# Shaping a minibinder for an Actinomycetes RNA methyltransferase

The target is an RNA methyltransferase from Actinomycetes: MAYDEHLARRIRESTAPHGAAVEKPMFGGLGFLLDGHLAVCAGHAGDLLVRVAAADLDDLLVDGAVEPMTMAGRRSRTWARVAASAVEDDDVLDRWVARGVASARAQPLER

The starting minibinder is: SKEEEARVSKMPMTAKQFEAFLKKFKKLFPDLVKKQKALIKRLIKRAKKDGKITAKDIAKDAAEMEDPKDDSISDLQLLLYLGYRYVVMQ

Modelled complex:
């Protein structure tokens, strides 16, 4: 199952002011990379995957529309899943995309 | 659903499927794979030893190698999970 193309278009438009994003289709999702680092992904169910600072994650989870990404029950420290219904407003989507971009740009450069 | 995700998380890839998946993964994210070669080698070794690998195995090995100063393991875990899920649901 491919990613949600409508969400992907919205993310593409939202990332454009931040710089040239590289888009990578990836196993049922579409990743958006800024400066070589993954910032956000479009999921197939219309949900948004966002890189966040580990220090911010618990505060973000207070919002019931935000869940940590998990794999086999193990919580990611730096990835959150935001429900499709929570990002219907473009201003809200833009704030999440900006957060993911800022987090991606904070990553160490490749050695 | 949560029940579907729990079931999918237990569905194995064969060692052959996992190695093919990693070849595609490396083409998409070469710098991440290069930075985290140790985890990738550990996962390949596990898959060859057991003949298979699951999301639980991947998550366990990733957690043991996690570095709070470097989010690249978290990125790798996310992307491996998304790819794993995609492959086993085919």
């Amino acid at each position: 199952m491919a990613y949600d193309e409508h969400l992907a278009r919205r993310i593409r438009e939202s990332t454009a002011p931040h710089g040239a994003a590289v888009e990578k289709p990836m196993f049922g999702g579409l990743g958006f990379l800024l400066d070589g680092h993954l910032a956000v992904c479009a999921g197939h169910a219309g949900d948004l995957l966002v890189r966040v600072a580990a220090a911010d994650l618990d505060d973000l989870l207070v919002d019931g529309a935000v869940e940590p990404m998990t794999m086999a029950g193990r919580r990611s420290r730096t990835w959150a899943r935001v429900a499709a219904s929570a990002v219907e407003d473009d201003d809200v989507l833009d704030r999440w995309v900006a957060r993911g971009v800022a987090s991606a740009r904070a990553q160490p450069l490749e050695r | 659903s949560k029940e579907e995700e729990a079931r999918v998380s237990k569905m194995p890839m064969t060692a052959k499927q996992f190695e093919a998946f990693l070849k595609k993964f490396k083409k998409l994210f070469p710098d991440l794979v290069k930075k985290q070669k140790a985890l990738i080698k550990r996962l390949i070794k596990r898959a060859k030893k057991d003949g298979k690998i699951t999301a639980k195995d991947i998550a366990k090995d990733a957690a043991e190698m996690e570095d709070p100063k470097d989010d690249s393991i978290s990125d790798l875990q996310l992307l491996l999970y998304l790819g794993y899920r995609y492959v086993v649901m085919q």

All structures and rankings here come from computed predictions of the interface, not from measurements.

## Around the target's Lys24 and Met71–Arg74 loop

The first mutant combines F29N and A59R, and ranks lower than the starting design, which remains the baseline. In a binder loop, Asn29 loses the phenylalanine's packing against target Lys24 and Met26. On helix 4, Arg59 hydrogen-bonds to the backbone of target Ala72 but brings positive charge beside target Arg74. Either change could be responsible.

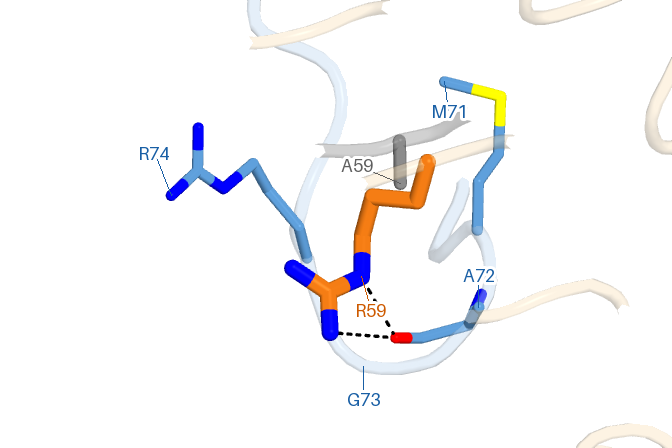
A59R is shown near target Met71, Ala72 and Arg74, with the old side chain gray, the new one orange and target residues blue. In every panel, a dashed line is a polar contact in that particular model; a bond that most other predictions lack is treated as absent in the text.

With I58N and D67E, predicted affinity decreases. Helix 4's Ile58 rests on target Met71, whereas Asn58 hydrogen-bonds to target Arg74, and the binder shifts. Loop residue Glu67 finds no lasting partner, and neighbouring Glu66 loses its salt bridge to target Arg77. The effects of the two changes cannot be separated.

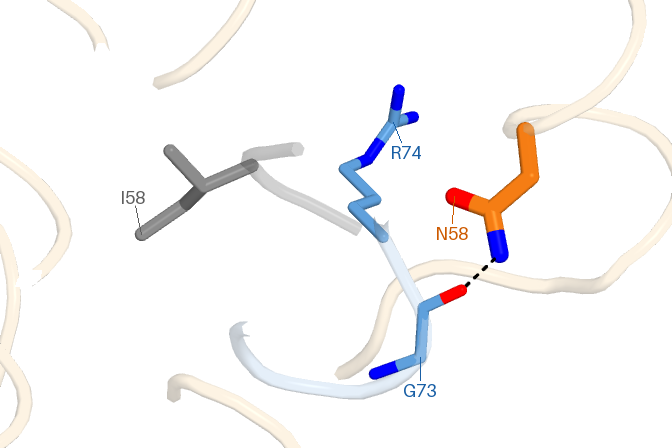
I58N is shown by target Gly73 and Arg74, with the old binder laid onto the new pose.

A55M ranks level with the baseline and, like every tie here, is not kept. Both alanine and methionine at this helix 4 position touch target Met71, so the longer chain reaches no new partner.

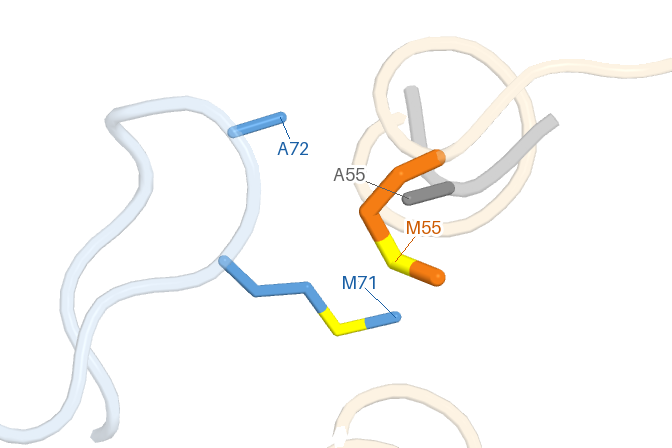
A55M is shown beside target Met71 and Ala72.

P30E leaves predicted affinity about the same. Pro30, in helix 3, only grazes target Lys24, and glutamate makes no persistent contact, suggesting a peripheral position.

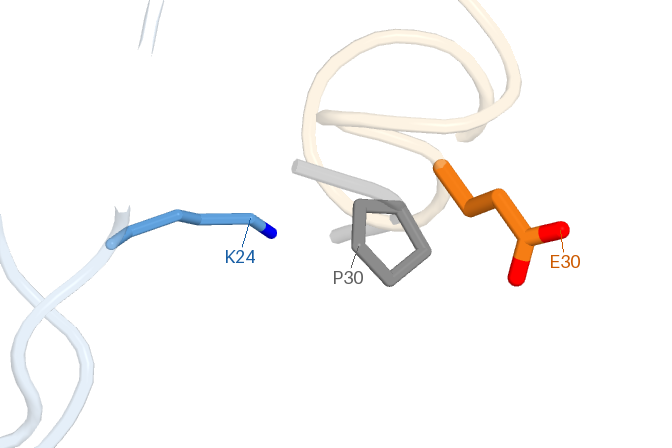
P30E is shown near target Lys24.

## The Met26–Phe27 patch and the face of helix 5

L79Y is inferior by the score. Leu79, on binder helix 5, sits against target Met26 and Leu38. Tyrosine keeps those partners, but along the helix Ser74 loses its hydrogen bond to target Ser76, and Tyr86 leaves target Gly28. The bulkier ring may disturb how the helix sits.

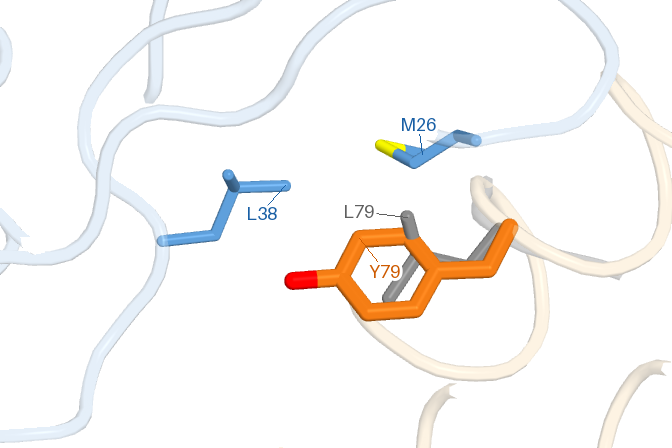
L79Y is shown with target Met26 and Leu38.

The L79R mutant ranks lower. Arginine still touches target Met26 but loses Leu38, and it brings charge into a hydrophobic patch. Taken with the tyrosine result, this suggests that the site suits a nonpolar side chain of moderate size.

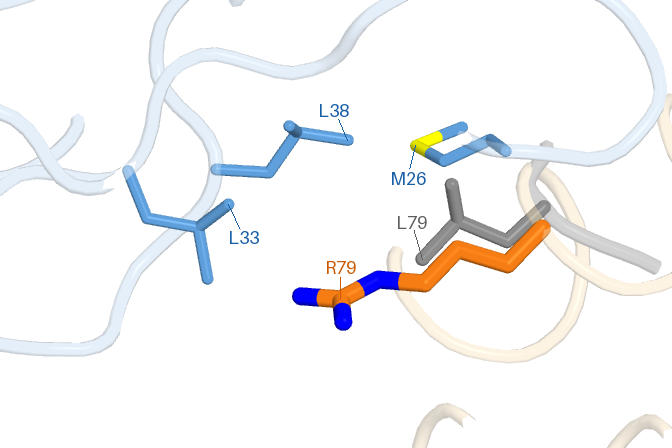
L79R is shown among target Met26, Leu33 and Leu38.

Pairing F25Y with R85V gives a tie. On helix 2, Tyr25 keeps the ring contact with target Phe27, hydrogen-bonds to its backbone and reaches Met26. Meanwhile binder Leu28 loses touch with Phe27, perhaps offsetting the gain. Position 85, on helix 5, only skims target His44 with either side chain.

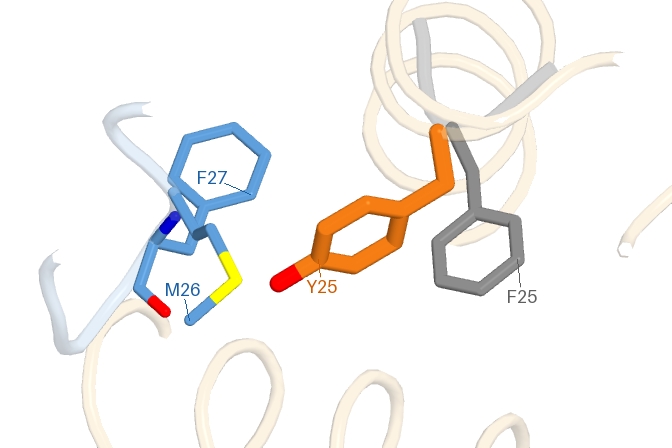
F25Y is shown beside target Met26 and Phe27.

S74G and Q77F together are equivalent to the baseline by the score. On helix 5, glycine gives up serine's hydrogen bonds to target Ser76 and Thr78, while Phe77 settles against target Met71, which glutamine hardly reaches. A polar loss and a hydrophobic gain may cancel, though neither is tested alone.

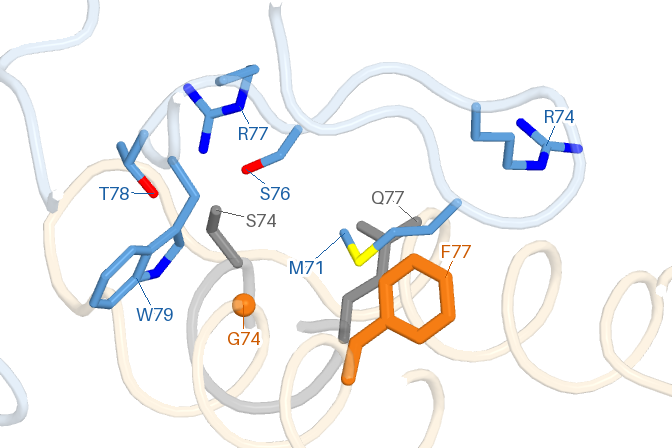
S74G and Q77F are shown with target Met71, Arg74 and Ser76 through Trp79.

With L28M, predicted affinity holds steady. Methionine preserves this helix 2 residue's packing against target Met26 and Phe27 and its backbone hydrogen bond to target Lys24. One flexible hydrophobic chain apparently substitutes for another.

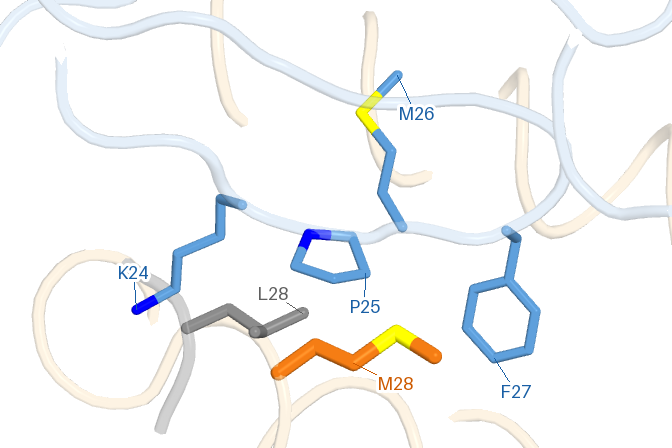
L28M is shown along target Lys24 through Phe27.

D75T ranks higher and becomes the baseline. On helix 5, Asp75 forms a salt bridge with target Arg51 and a hydrogen bond to target Trp79. Threonine gives up the charge, yet hydrogen-bonds to both and also packs against Trp79. Its hydroxyl and methyl groups seem well matched to a site that is partly polar and partly aromatic.

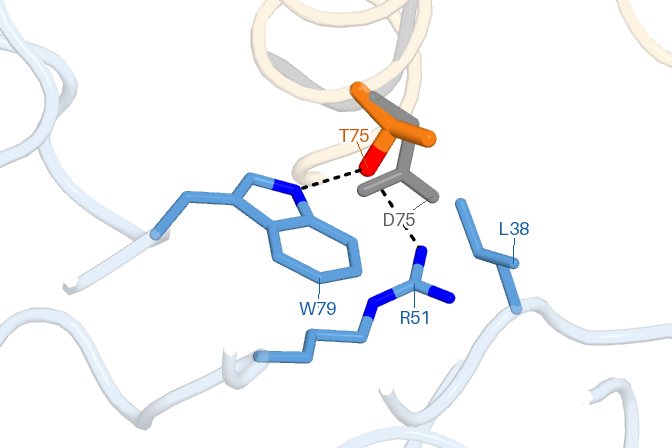
D75T is shown with target Leu38, Arg51 and Trp79.

F29L ties with this new baseline. Leucine in the binder loop keeps contact with target Met26 but not Lys24, and binder Leu28 loses its backbone hydrogen bond to that lysine. Since the earlier asparagine loses Met26 as well, covering the methionine may matter more than having a ring.

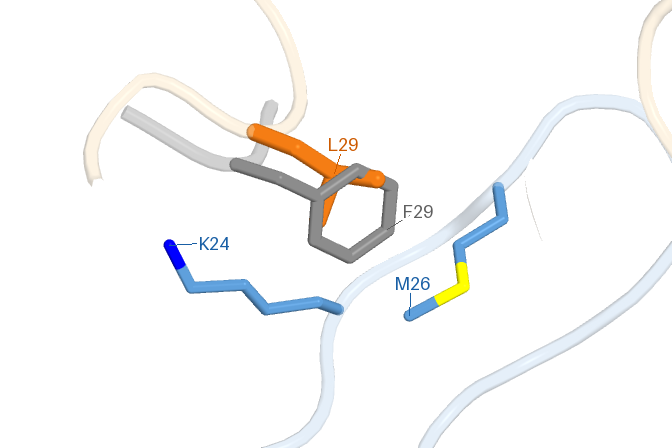
F29L is shown near target Lys24 and Met26.

## The target loop at Ala72 and Arg74

With E5D and A63E, predicted affinity increases, and both changes join the baseline. On helix 1, Glu5 has no stable partner, whereas the shorter Asp5 touches target Thr70 and Ala72 and hydrogen-bonds to the backbone of Ala72 and Gly73. On helix 4, Glu63 replaces simple packing against target Arg74 with a salt bridge. Both are plausible gains, but neither can be credited alone.

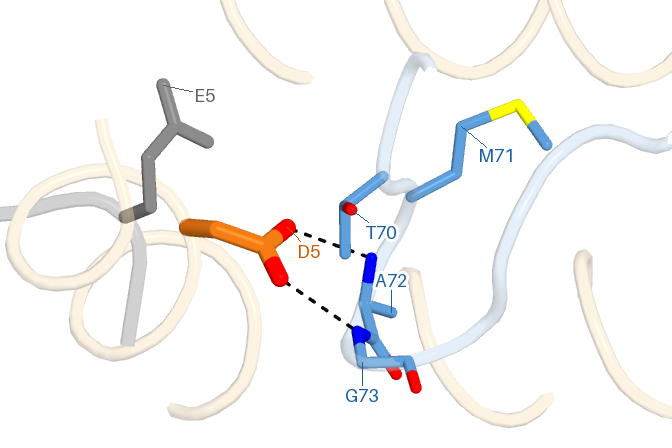
E5D is shown beside target Thr70 through Gly73.

A59K ranks far lower. Ala59 on helix 4 lies against target Arg74. Lysine keeps that contact and adds target Ala72, but the hydrogen bonds from binder Ser74 to target Ser76 and from binder Thr75 to target Trp79 disappear. A long, positive side chain probably fits poorly beside Arg74, consistent with the earlier mutant containing A59R.

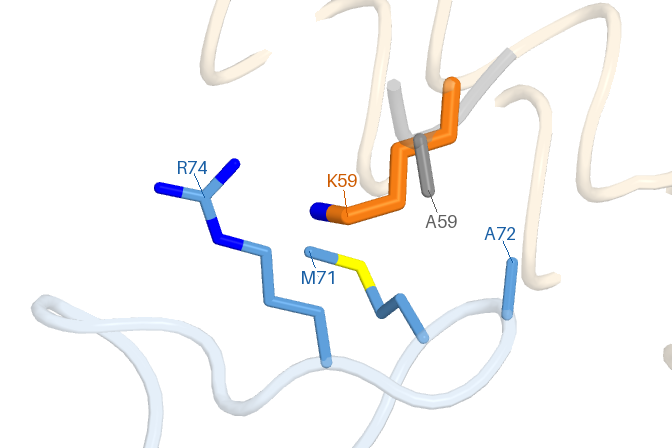
A59K is shown with target Met71, Ala72 and Arg74.

K60E makes no appreciable difference to the ranking. Helix 4's Lys60 scarcely meets target Arg74, while glutamate packs against it and forms a salt bridge. Binder Glu63 already pairs with that arginine, so another acid may add little.

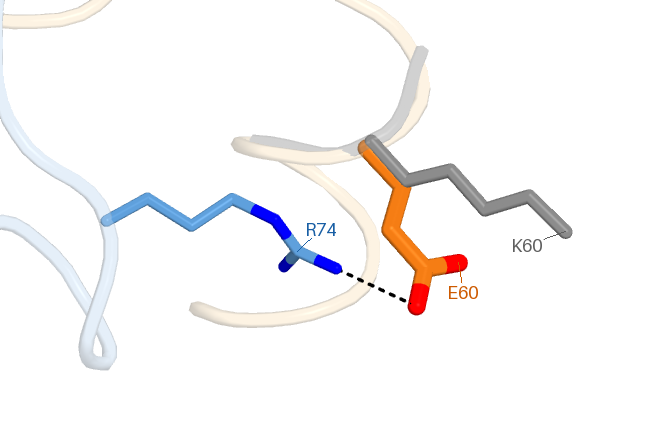
K60E is shown next to target Arg74.

## Helices 2 and 5 and the loop facing Arg77

F21R is superior by the score and is carried into the baseline. On helix 2, arginine lies against target Phe27, as phenylalanine did. Nearby packing rearranges: binder Lys24, Leu28 and Phe29 gain contact with target Phe27, Met26 and Leu33 respectively, while binder Phe25 and Leu28 leave Phe27. Attraction between a cation and an aromatic ring could contribute, but the contacts do not establish the cause.

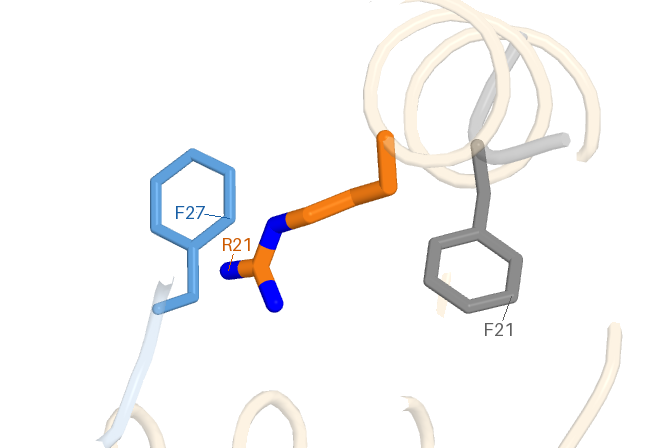
F21R is shown beside target Phe27.

With E66H, predicted affinity decreases sharply. Glu66, in the loop before helix 5, forms a salt bridge with target Arg77. Histidine touches and hydrogen-bonds to the arginine but lacks the negative charge. Binder Asp5 also loses its hold on target Ala72 and Gly73, so the charge pair may help position more distant parts of the binder.

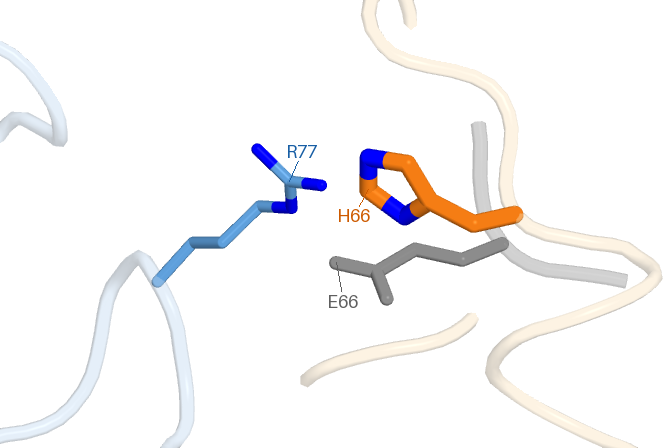
E66H is shown with target Arg77.

L28P is far inferior by the score. The backbone hydrogen bond to target Lys24 survives, but packing moves from target Met26 to that lysine. Proline lacks the reach of leucine or methionine and, having no backbone NH, may also distort helix 2.

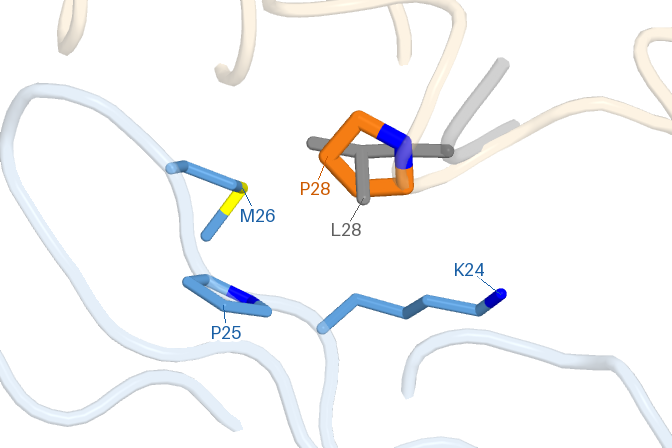
L28P is shown near target Lys24, Pro25 and Met26.

The L82T mutant ranks much lower. Leu82 on helix 5 rests on target Gly28, whereas threonine touches target Met26 and hydrogen-bonds to the backbone of Phe27. Binder Asp5 again loses its loop contacts. Leucine probably fills the space over the glycine in a way that a small polar residue cannot.

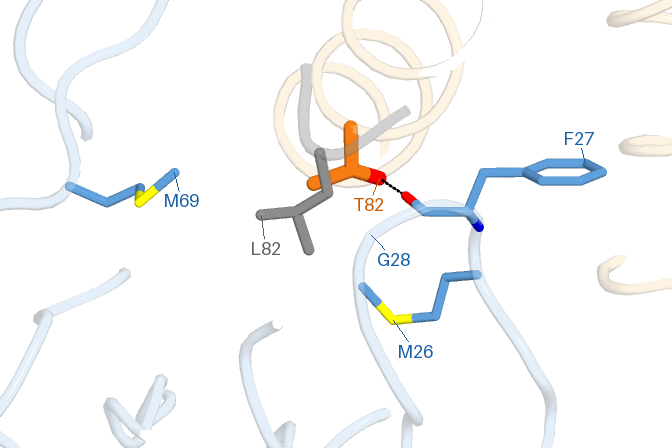
L82T is shown among target Met26, Phe27, Gly28 and Met69.

T75V lowers predicted affinity. Valine has nearly threonine's shape but no hydroxyl, and it loses both the hydrogen bond and the packing with target Trp79, touching target Leu38 instead. Threonine outranks both aspartate and valine here, plausibly because it both bonds to and packs against the tryptophan.

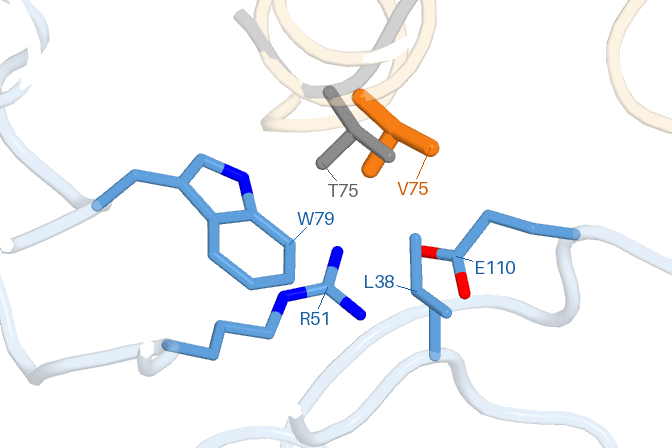
T75V is shown with target Leu38, Arg51, Trp79 and Glu110.

## The whole interface

The best design carries E5D, F21R, A63E and D75T, ranks far higher than the start and has a confidently predicted interface: SKEEDARVSKMPMTAKQFEARLKKFKKLFPDLVKKQKALIKRLIKRAKKDGKITAKDIAKDAEEMEDPKDDSISTLQLLLYLGYRYVVMQ

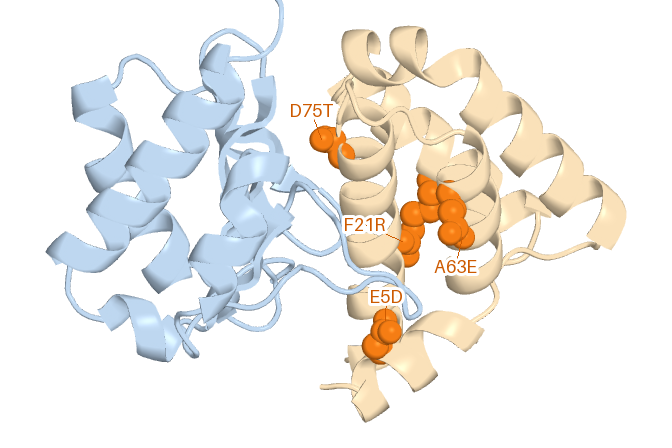
The final complex is shown with the target pale blue, the binder pale orange and side chains that differ from the start as orange spheres.

The predictions favor a hydrophobic centre. Binder Leu28, Phe29 and Leu79 cover target Met26, Leu82 lies over target Gly28, and Leu78 and Tyr81, never varied here, meet target Met69 and Met71. Methionine is tolerated at position 28 and leucine at 29, while arginine is preferred to phenylalanine at 21, beside target Phe27.

Around that centre, they favor well-placed polar groups: threonine at 75 against target Trp79, glutamate at 66 for target Arg77 and, tested only as a pair, aspartate at 5 for the target's Ala72–Gly73 backbone with glutamate at 63 for its Arg74. An extra salt bridge or hydrogen bond does not by itself raise predicted affinity.

They disfavor proline at 28, a long positive side chain at 59, histidine at 66, valine at 75, tyrosine or arginine at 79, and threonine at 82. Asparagine at 29 or 58 is also suspect, although each appears only alongside another change.